A minibinder against 2-C-methyl-D-erythritol 2,4-cyclodiphosphate synthase

The target was bacterial 2-C-methyl-D-erythritol 2,4-cyclodiphosphate synthase, an enzyme of isoprenoid precursor synthesis. The site covered the edge and one face of its β-sheet, together with nearby helices and loops.

Target sequence: MRVGNGYDVHRLVTGRKLILGGVEIEFEKGLDGHSDADVLTHAIMDALLGAATLGDIGQHFPPSDAKYKNADSIELLKEVVSLLKTVGYTEIFNVDSTVIAEKPKVAPYINEMRKNISNAIGIEINQINIKATTTEKLGFTGREEGIAALAVCLISKS

Starting binder, 64 residues: HHERFSYGAEVETYEDFRNAALDLVRAARQRPEGSISRLLLRAGAETLFGEARAARREEERAAQ

Predicted starting complex, target first:
């Protein structure tokens, strides 16, 4: 078996939608990035790629490539899962993740995020955990300058 | 611009999960005090220590 760990950070800016785990969340700011900047889905993709020793999302989905402009990160997650299967990692046992955001409150959207991610990966919803926390108004997350996410996963071949 | 990180390790036993968590602790210690990367690496290590405790309980049950 292999364990993977990944994290991602995106800046909060005006004029962008806030998308986390494939869910659009009503808020005055959204995350900056070339894709839809879904920081939670990106952290999960990085954990899966790390577990498989396949690098990170920047290597597979470069921000310099116009093909990925405004890309749906749930669709990119499906591509990562397909890549894992291609190199022989057919089993994803669980994903444990955390969103670090001062605002907005994320808890009301967690179930829908778990549905989107479990469907994209092809595992049961009870194999996806999503937690939310703040940094107690400390640091760039506490100043509402950005949102971070991290994920851990367990995978195996065959 | 955004920041990212990706890590993986082979695991079969409690000690393998624990060693993966310690790798993240060591990586965190190489990051600046108060940096987001240090915070996120420590949070990842704590998650892996949780997996190590679960693996230890499974090994103890299998030994009975």
């Amino acid at each position: 078996m292999r364990v993977g760990n990944g994290y991602d950070v995106h800046r909060l800016v005006t004029g962008r939608k806030l998308i986390l785990g494939g869910v659009e969340i009503e808020f005055e700011k959204g995350l900056d990035g070339h894709s839809d900047a879904d920081v939670l889905t990106h952290a999960i993709m990085d954990a899966l790629l790390g577990a498989a020793t396949l690098g990170d999302i920047g290597q597979h989905f470069p921000p310099s490539d116009a093909k990925y402009k405004n890309a749906d990160s749930i669709e990119l997650l499906k591509e990562v899962v397909s890549l894992l299967k291609t190199v022989g990692y057919t089993e994803i046992f669980n994903v444990d993740s955390t969103v670090i955001a001062e605002k907005p409150k994320v808890a009301p959207y967690i179930n829908e995020m778990r549905k989107n991610i479990s469907n994209a990966i092809g595992i049961e919803i009870n194999q996806i955990n999503i937690k939310a926390t703040t940094t107690e108004k400390l640091g760039f997350t506490g100043r509402e300058e950005g949102i971070a996410a991290l994920a851990v996963c367990l995978i195996s071949k065959s | 611009h955004h920041e990212r990180f990706s890590y993986g390790a082979e695991v079969e036993t409690y000690e393998d999960f624990r060693n993966a968590a310690l790798d993240l602790v060591r990586a965190a210690r190489q990051r600046p005090e108060g940096s987001i990367s240090r915070l996120l690496l420590r949070a990842g290590a704590e998650t892996l220590f949780g997996e190590a405790r679960a693996a230890r309980r499974e090994e103890e049950r299998a030994a009975q």

All structures and outcomes described here were computed, so they are plausible predictions that have not been verified by measurement.

In the starting design, binder residues 3 to 11 ran alongside the target's first strand, making backbone hydrogen bonds to target V9, Y7, N5, V3 and M1. The binder's two helices lay over the face of the sheet. Each mutant was made from, and compared with, the best design up to that point, called the working design.

The first mutant carried L41V, and binding to the target dropped, per the model. L41, in the binder's second helix, had rested against target Y7. The valine mutant could not be placed reliably, so the idea that a shorter side chain supported that ring less well is only an inference.

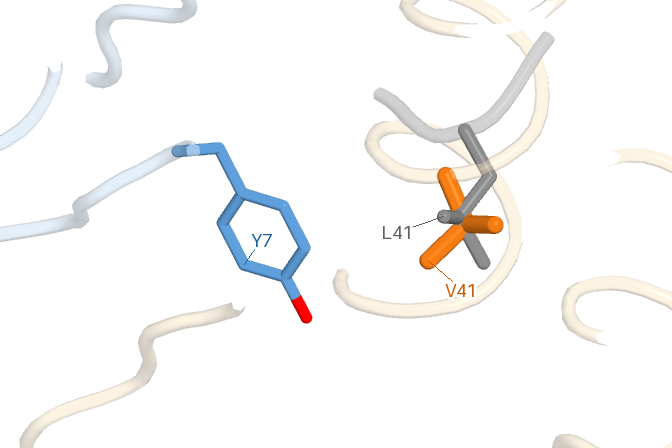
L41V beside target Y7, with the old side chain in gray, the new one in orange and the target's residues in blue. The close-ups each come from a single predicted structure, whose polar contacts are dashed; the text goes by what most predictions agree on, which may be fewer bonds.

Introducing L40E gave far looser predicted binding. On the same helix, leucine had lain against target Y7, A148 and L150, and with glutamate the model found no dependable arrangement for the complex. Burying a charge among these largely nonpolar side chains was probably too costly.

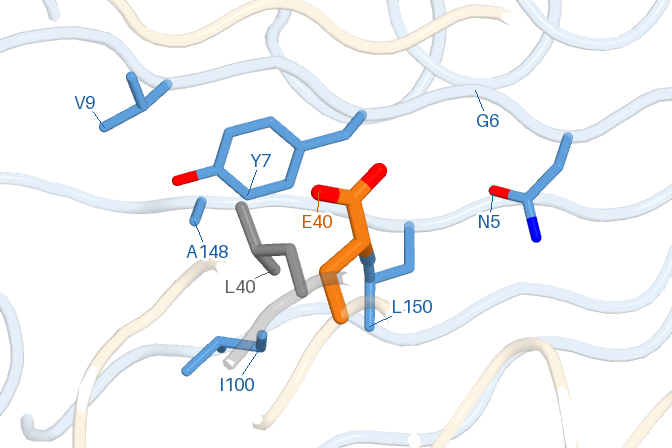
L40E with target Y7, V9, I100, A148 and L150.

With R4H, the binder's modelled hold on the target tightened. At the start of the binder's strand, arginine had touched only target D56, whereas histidine lay against D8, D56 and I57. The compact ring seemed to fit this spot better than a long, flexible side chain. This mutant became the working design.

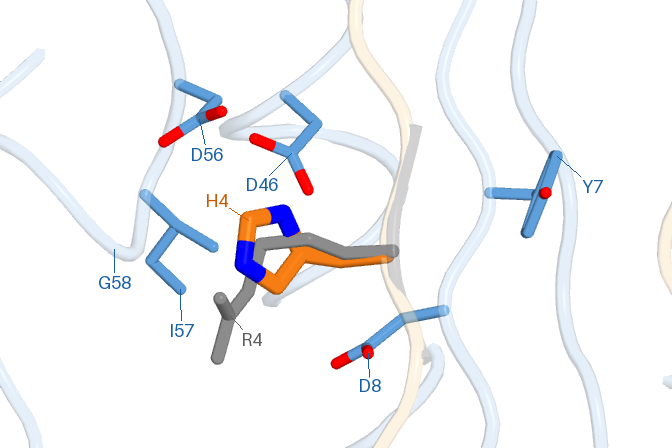
R4H with target D8, D46, D56 and I57.

F5M and R31F were tried together, and predicted binding fell steeply. In the binder's strand, methionine kept both the backbone hydrogen bond and the side-chain contact that F5 had made with target Y7. In a binder loop, R31 had hydrogen-bonded to that same tyrosine, while F31 made no lasting contact. Binder S37 picked up a hydrogen bond to target Y7, and binder H2 lost touch with target H10. Either the missing aromatic ring or the missing arginine could have mattered, as neither swap was tested alone.

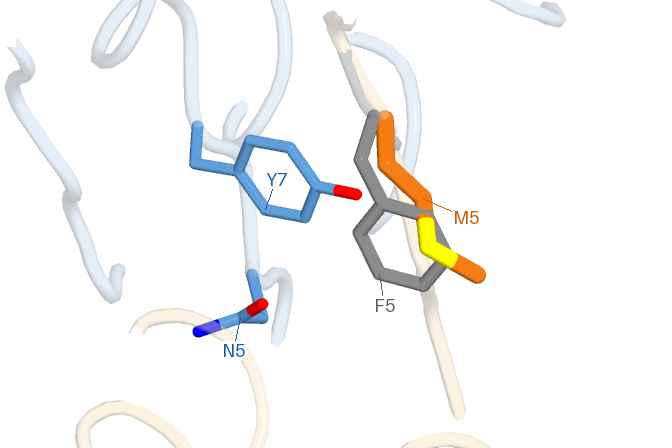
F5M with target N5 and Y7.

When T13N was introduced, computed binding stayed about level. This binder loop position had no lasting contact with the target as either threonine or asparagine, and the swap was not kept.

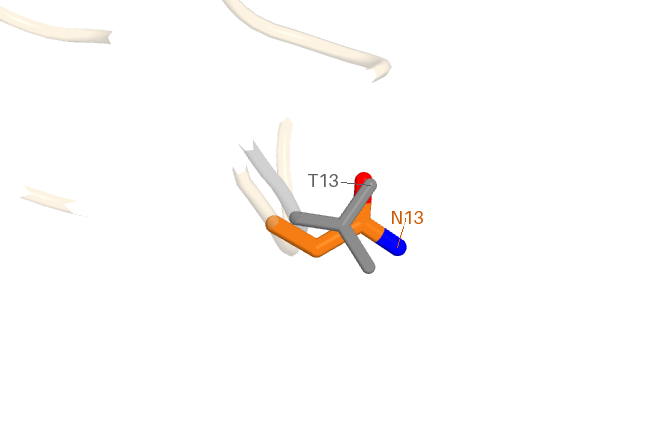
T13N, with no target residue near enough to draw.

With G8D, the predicted hold loosened greatly. G8, in the binder's strand, had just grazed target R2, V3, G4, G50 and A51, and the aspartate mutant gave no trustworthy complex. Glycine has no side chain, and the gap between the target's strand and helix probably had no room for a charged one.

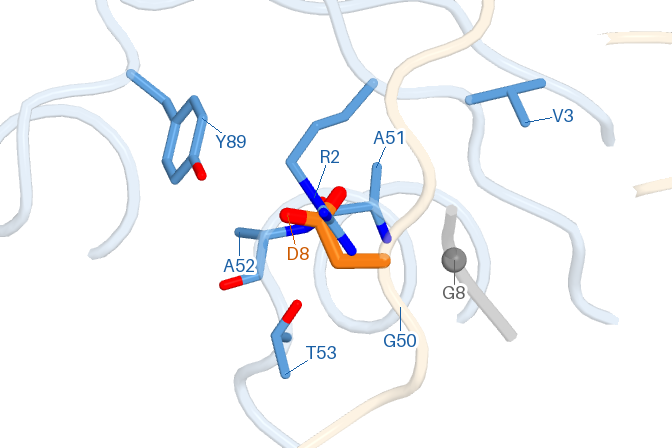
G8D laid onto the earlier design's pose, with target R2, V3, G50 and A51.

E51M was tried next, and binding rose, according to the model. This glutamate in the binder's second helix had sat near the like-charged target D96 in the starting design, and had no stable partner in the working design. Methionine reached target V3, V152 and L154, although binder H2 lost its contact with target H10. A flexible nonpolar side chain plausibly suited this hydrophobic patch better than a carboxylate. E51M joined R4H in the working design.

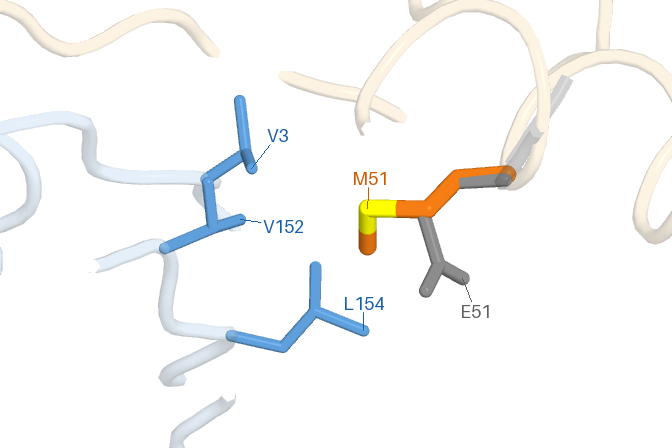
E51M with target V3, V152 and L154.

Introducing H1Q left predicted binding steady. At the binder's N-terminus, histidine had made no persistent contact, and glutamine only brushed target R11. Binder H2 regained its contact with target H10, to no evident effect, and H1 was retained.

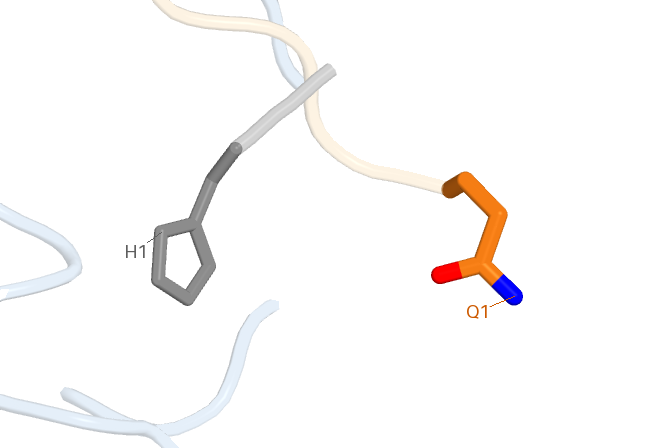
H1Q, with the old binder laid onto the new pose and no target residue near enough to draw.

With S6W, the modelled hold became far looser. From the binder's strand, serine had hydrogen-bonded to the backbone of target D46, G50 and G55 while nestling against D46 and D56. The model could not settle on a placement for the mutant. Tryptophan lacks the hydroxyl and was most likely too bulky for that niche.

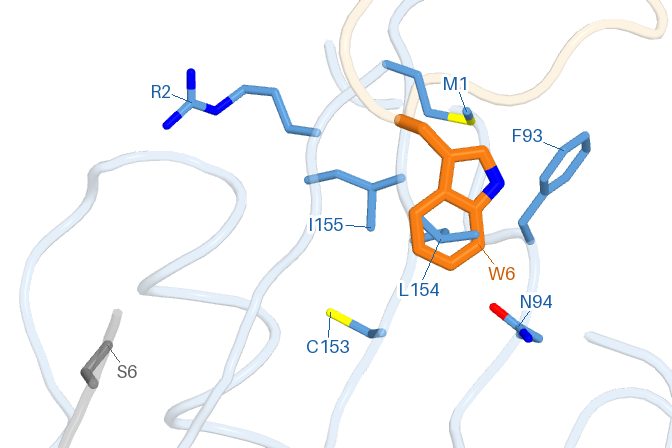
S6W laid onto the earlier design's pose, with target M1, R2, N94 and L154.

H4K was tried, and binding dropped sharply, per the model. Lysine kept the contacts with target D56 and I57 but lost the one with D8. Both lysine and arginine ranked below histidine despite the neighbouring aspartates, which suggested that ring shape and contact with target D8 counted for more than positive charge.

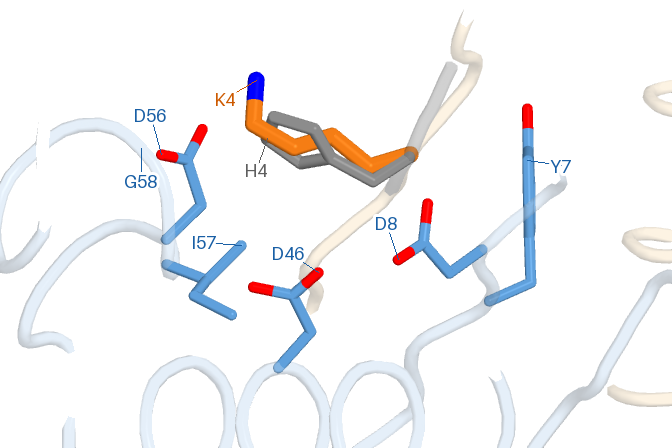
H4K with target D8, D46, D56 and I57.

Introducing Y14S and L48I together gave tighter predicted binding. Position 14, in the binder's first helix, had no regular target contact before or after. In the second helix, L48 had touched only target V3 in the working design, while isoleucine touched both V3 and V152. Binder H2 also met target H10 again, and binder E3 gained a hydrogen bond and a side-chain contact with target Y7. A closer fit of isoleucine to the sheet was one possible cause, but the two effects could not be separated. Both swaps were carried forward.

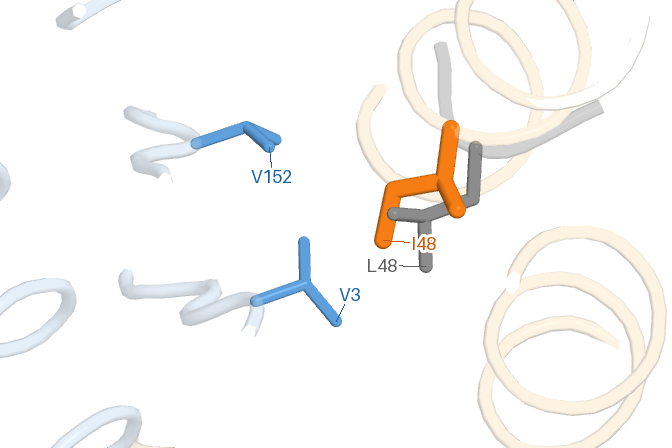
L48I with target V3 and V152.

With G8A, the computed hold weakened greatly. The added methyl group pressed on target G50 and A51, which glycine had only skimmed, and binder S6 lost its hydrogen bonds to the backbone of target D46, G50 and G55. A salt bridge gained between binder E10 and target R2 did not make up the difference. Taken with G8D, this implied that even a small side chain here could push the strand out of its seat.

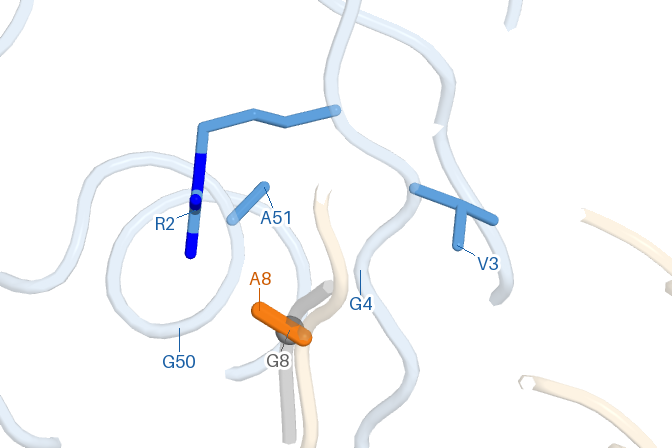
G8A with target R2, V3, G4, G50 and A51.

A43M was tried, and modelled binding rose. In the binder's second helix, alanine had reached only target L150. Methionine kept that contact and extended to T98 and I100, presumably covering nonpolar surface that the shorter side chain had left open. The swap entered the working design.

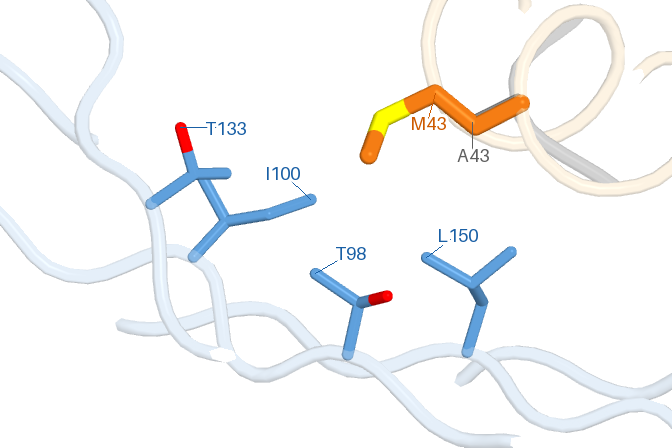
A43M with target T98, I100, T133 and L150.

Introducing H1Q into this newer background gave about the same predicted binding. Histidine had lightly touched target V9, R11 and D32, whereas glutamine lay along R11 and hydrogen-bonded to it. A bond at an exposed, mobile chain end may have been worth little, and the swap was not adopted.

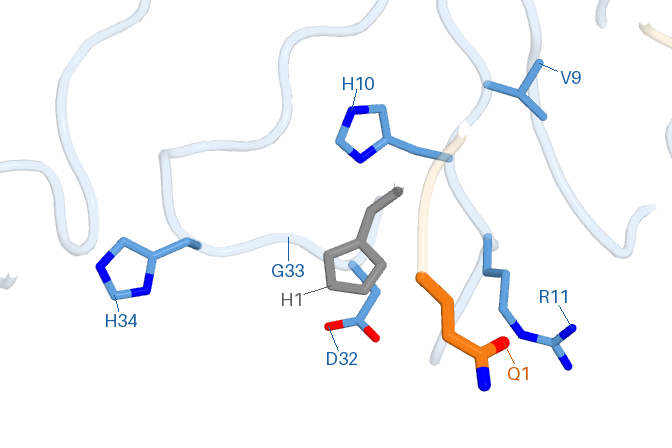
H1Q with target V9, H10, R11 and D32.

With E3L, the predicted hold was essentially unchanged. In the loop leading into the binder's strand, both residues made the same backbone hydrogen bond to target V9, an interaction that needs no particular side chain. Binder R31 lost its hydrogen bond to target Y7 at no apparent net cost. The working design kept E3.

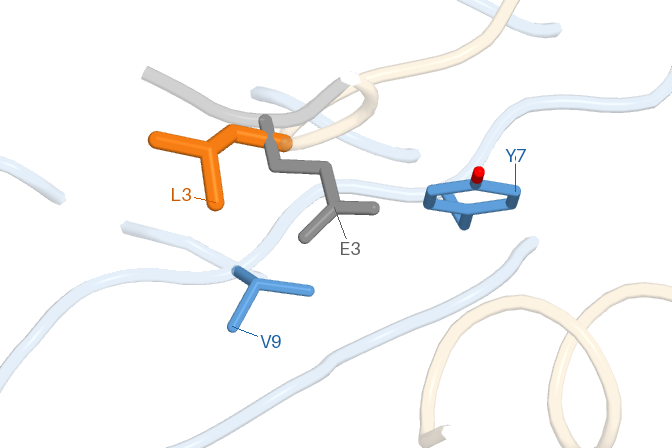
E3L with target Y7 and V9.

L41V was tried again on the current working design, and binding dropped in the model. Valine still touched target Y7, as leucine had, but binder I36 lost its contact with target A148. The shorter, β-branched residue may have altered how the second helix sat on the sheet.

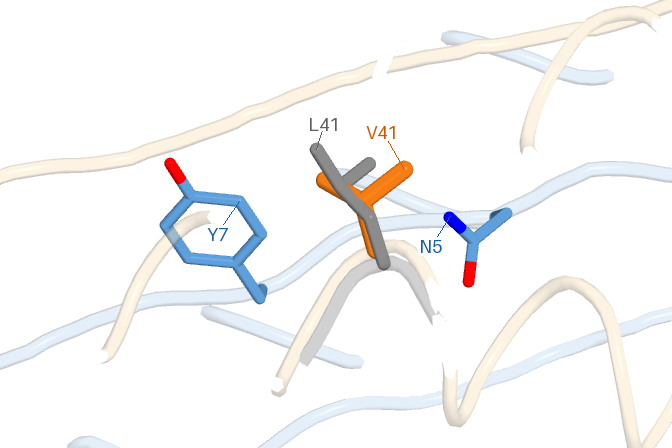
L41V with target N5 and Y7.

Introducing L40Y gave much looser computed binding. Tyrosine kept leucine's contacts with target Y7, I100, A148 and L150 and added V9, while binder I36 came away from target A148. The contacts alone did not explain so large a drop. Read alongside L40E, it suggested a snug nonpolar space that tolerated polar groups or extra bulk poorly.

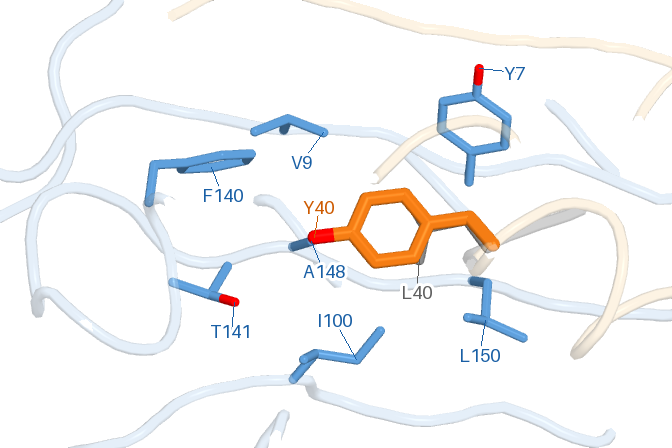
L40Y with target Y7, V9, I100, A148 and L150.

With E3V, the modelled hold stayed much the same. The binder's new valine preserved the backbone hydrogen bond to target V9 and added side-chain contacts with target Y7 and V9. As with E3L, the backbone appeared to do the work at this position, and the swap was not kept.

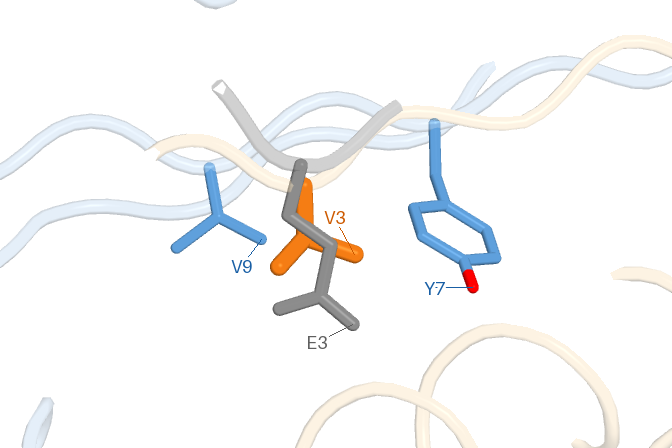
E3V with target Y7 and V9.

The best design overall was the A43M mutant, which also carried R4H, Y14S, L48I and E51M. Its predicted binding ranked far above that of the start, and its interface was modelled with confidence.

Final binder sequence: HHEHFSYGAEVETSEDFRNAALDLVRAARQRPEGSISRLLLRMGAETIFGMARAARREEERAAQ

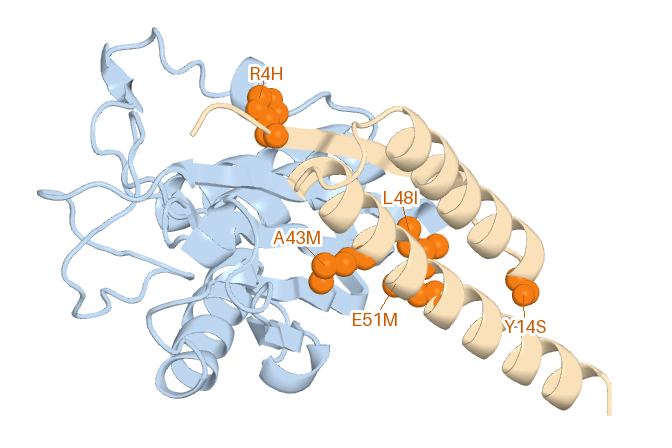
The whole final complex, with the target in pale blue, the binder in pale orange and the side chains that differ from the start as orange spheres.

Overall, the predictions favored a binder that paired a strand with the edge of the target's sheet, through the backbones of binder positions 3, 5, 7, 9 and 11. Along that strand they preferred histidine at 4, against target D8, D56 and I57, and a small serine at 6, bonded to the backbone of target D46, G50 and G55. Glycine at 8 appeared to leave the room those bonds needed.

On the face of the sheet, they favored nonpolar side chains of matching size from the binder's second helix. These were leucine at 40 and 41 around target Y7, methionine at 43 across target T98, I100 and L150, and methionine at 51 by target V152. Isoleucine at 48, on target V3 and V152, fitted the pattern, though it was tested only with Y14S.

The predictions argued against long basic residues at binder position 4, bulk at 6, a side chain at 8, glutamate or tyrosine at 40, the shorter valine at 41 and an acid at 51, as well as the combination of F5M and R31F. The swaps tried at binder positions 1, 3 and 13 made little predicted difference, even when they added contacts.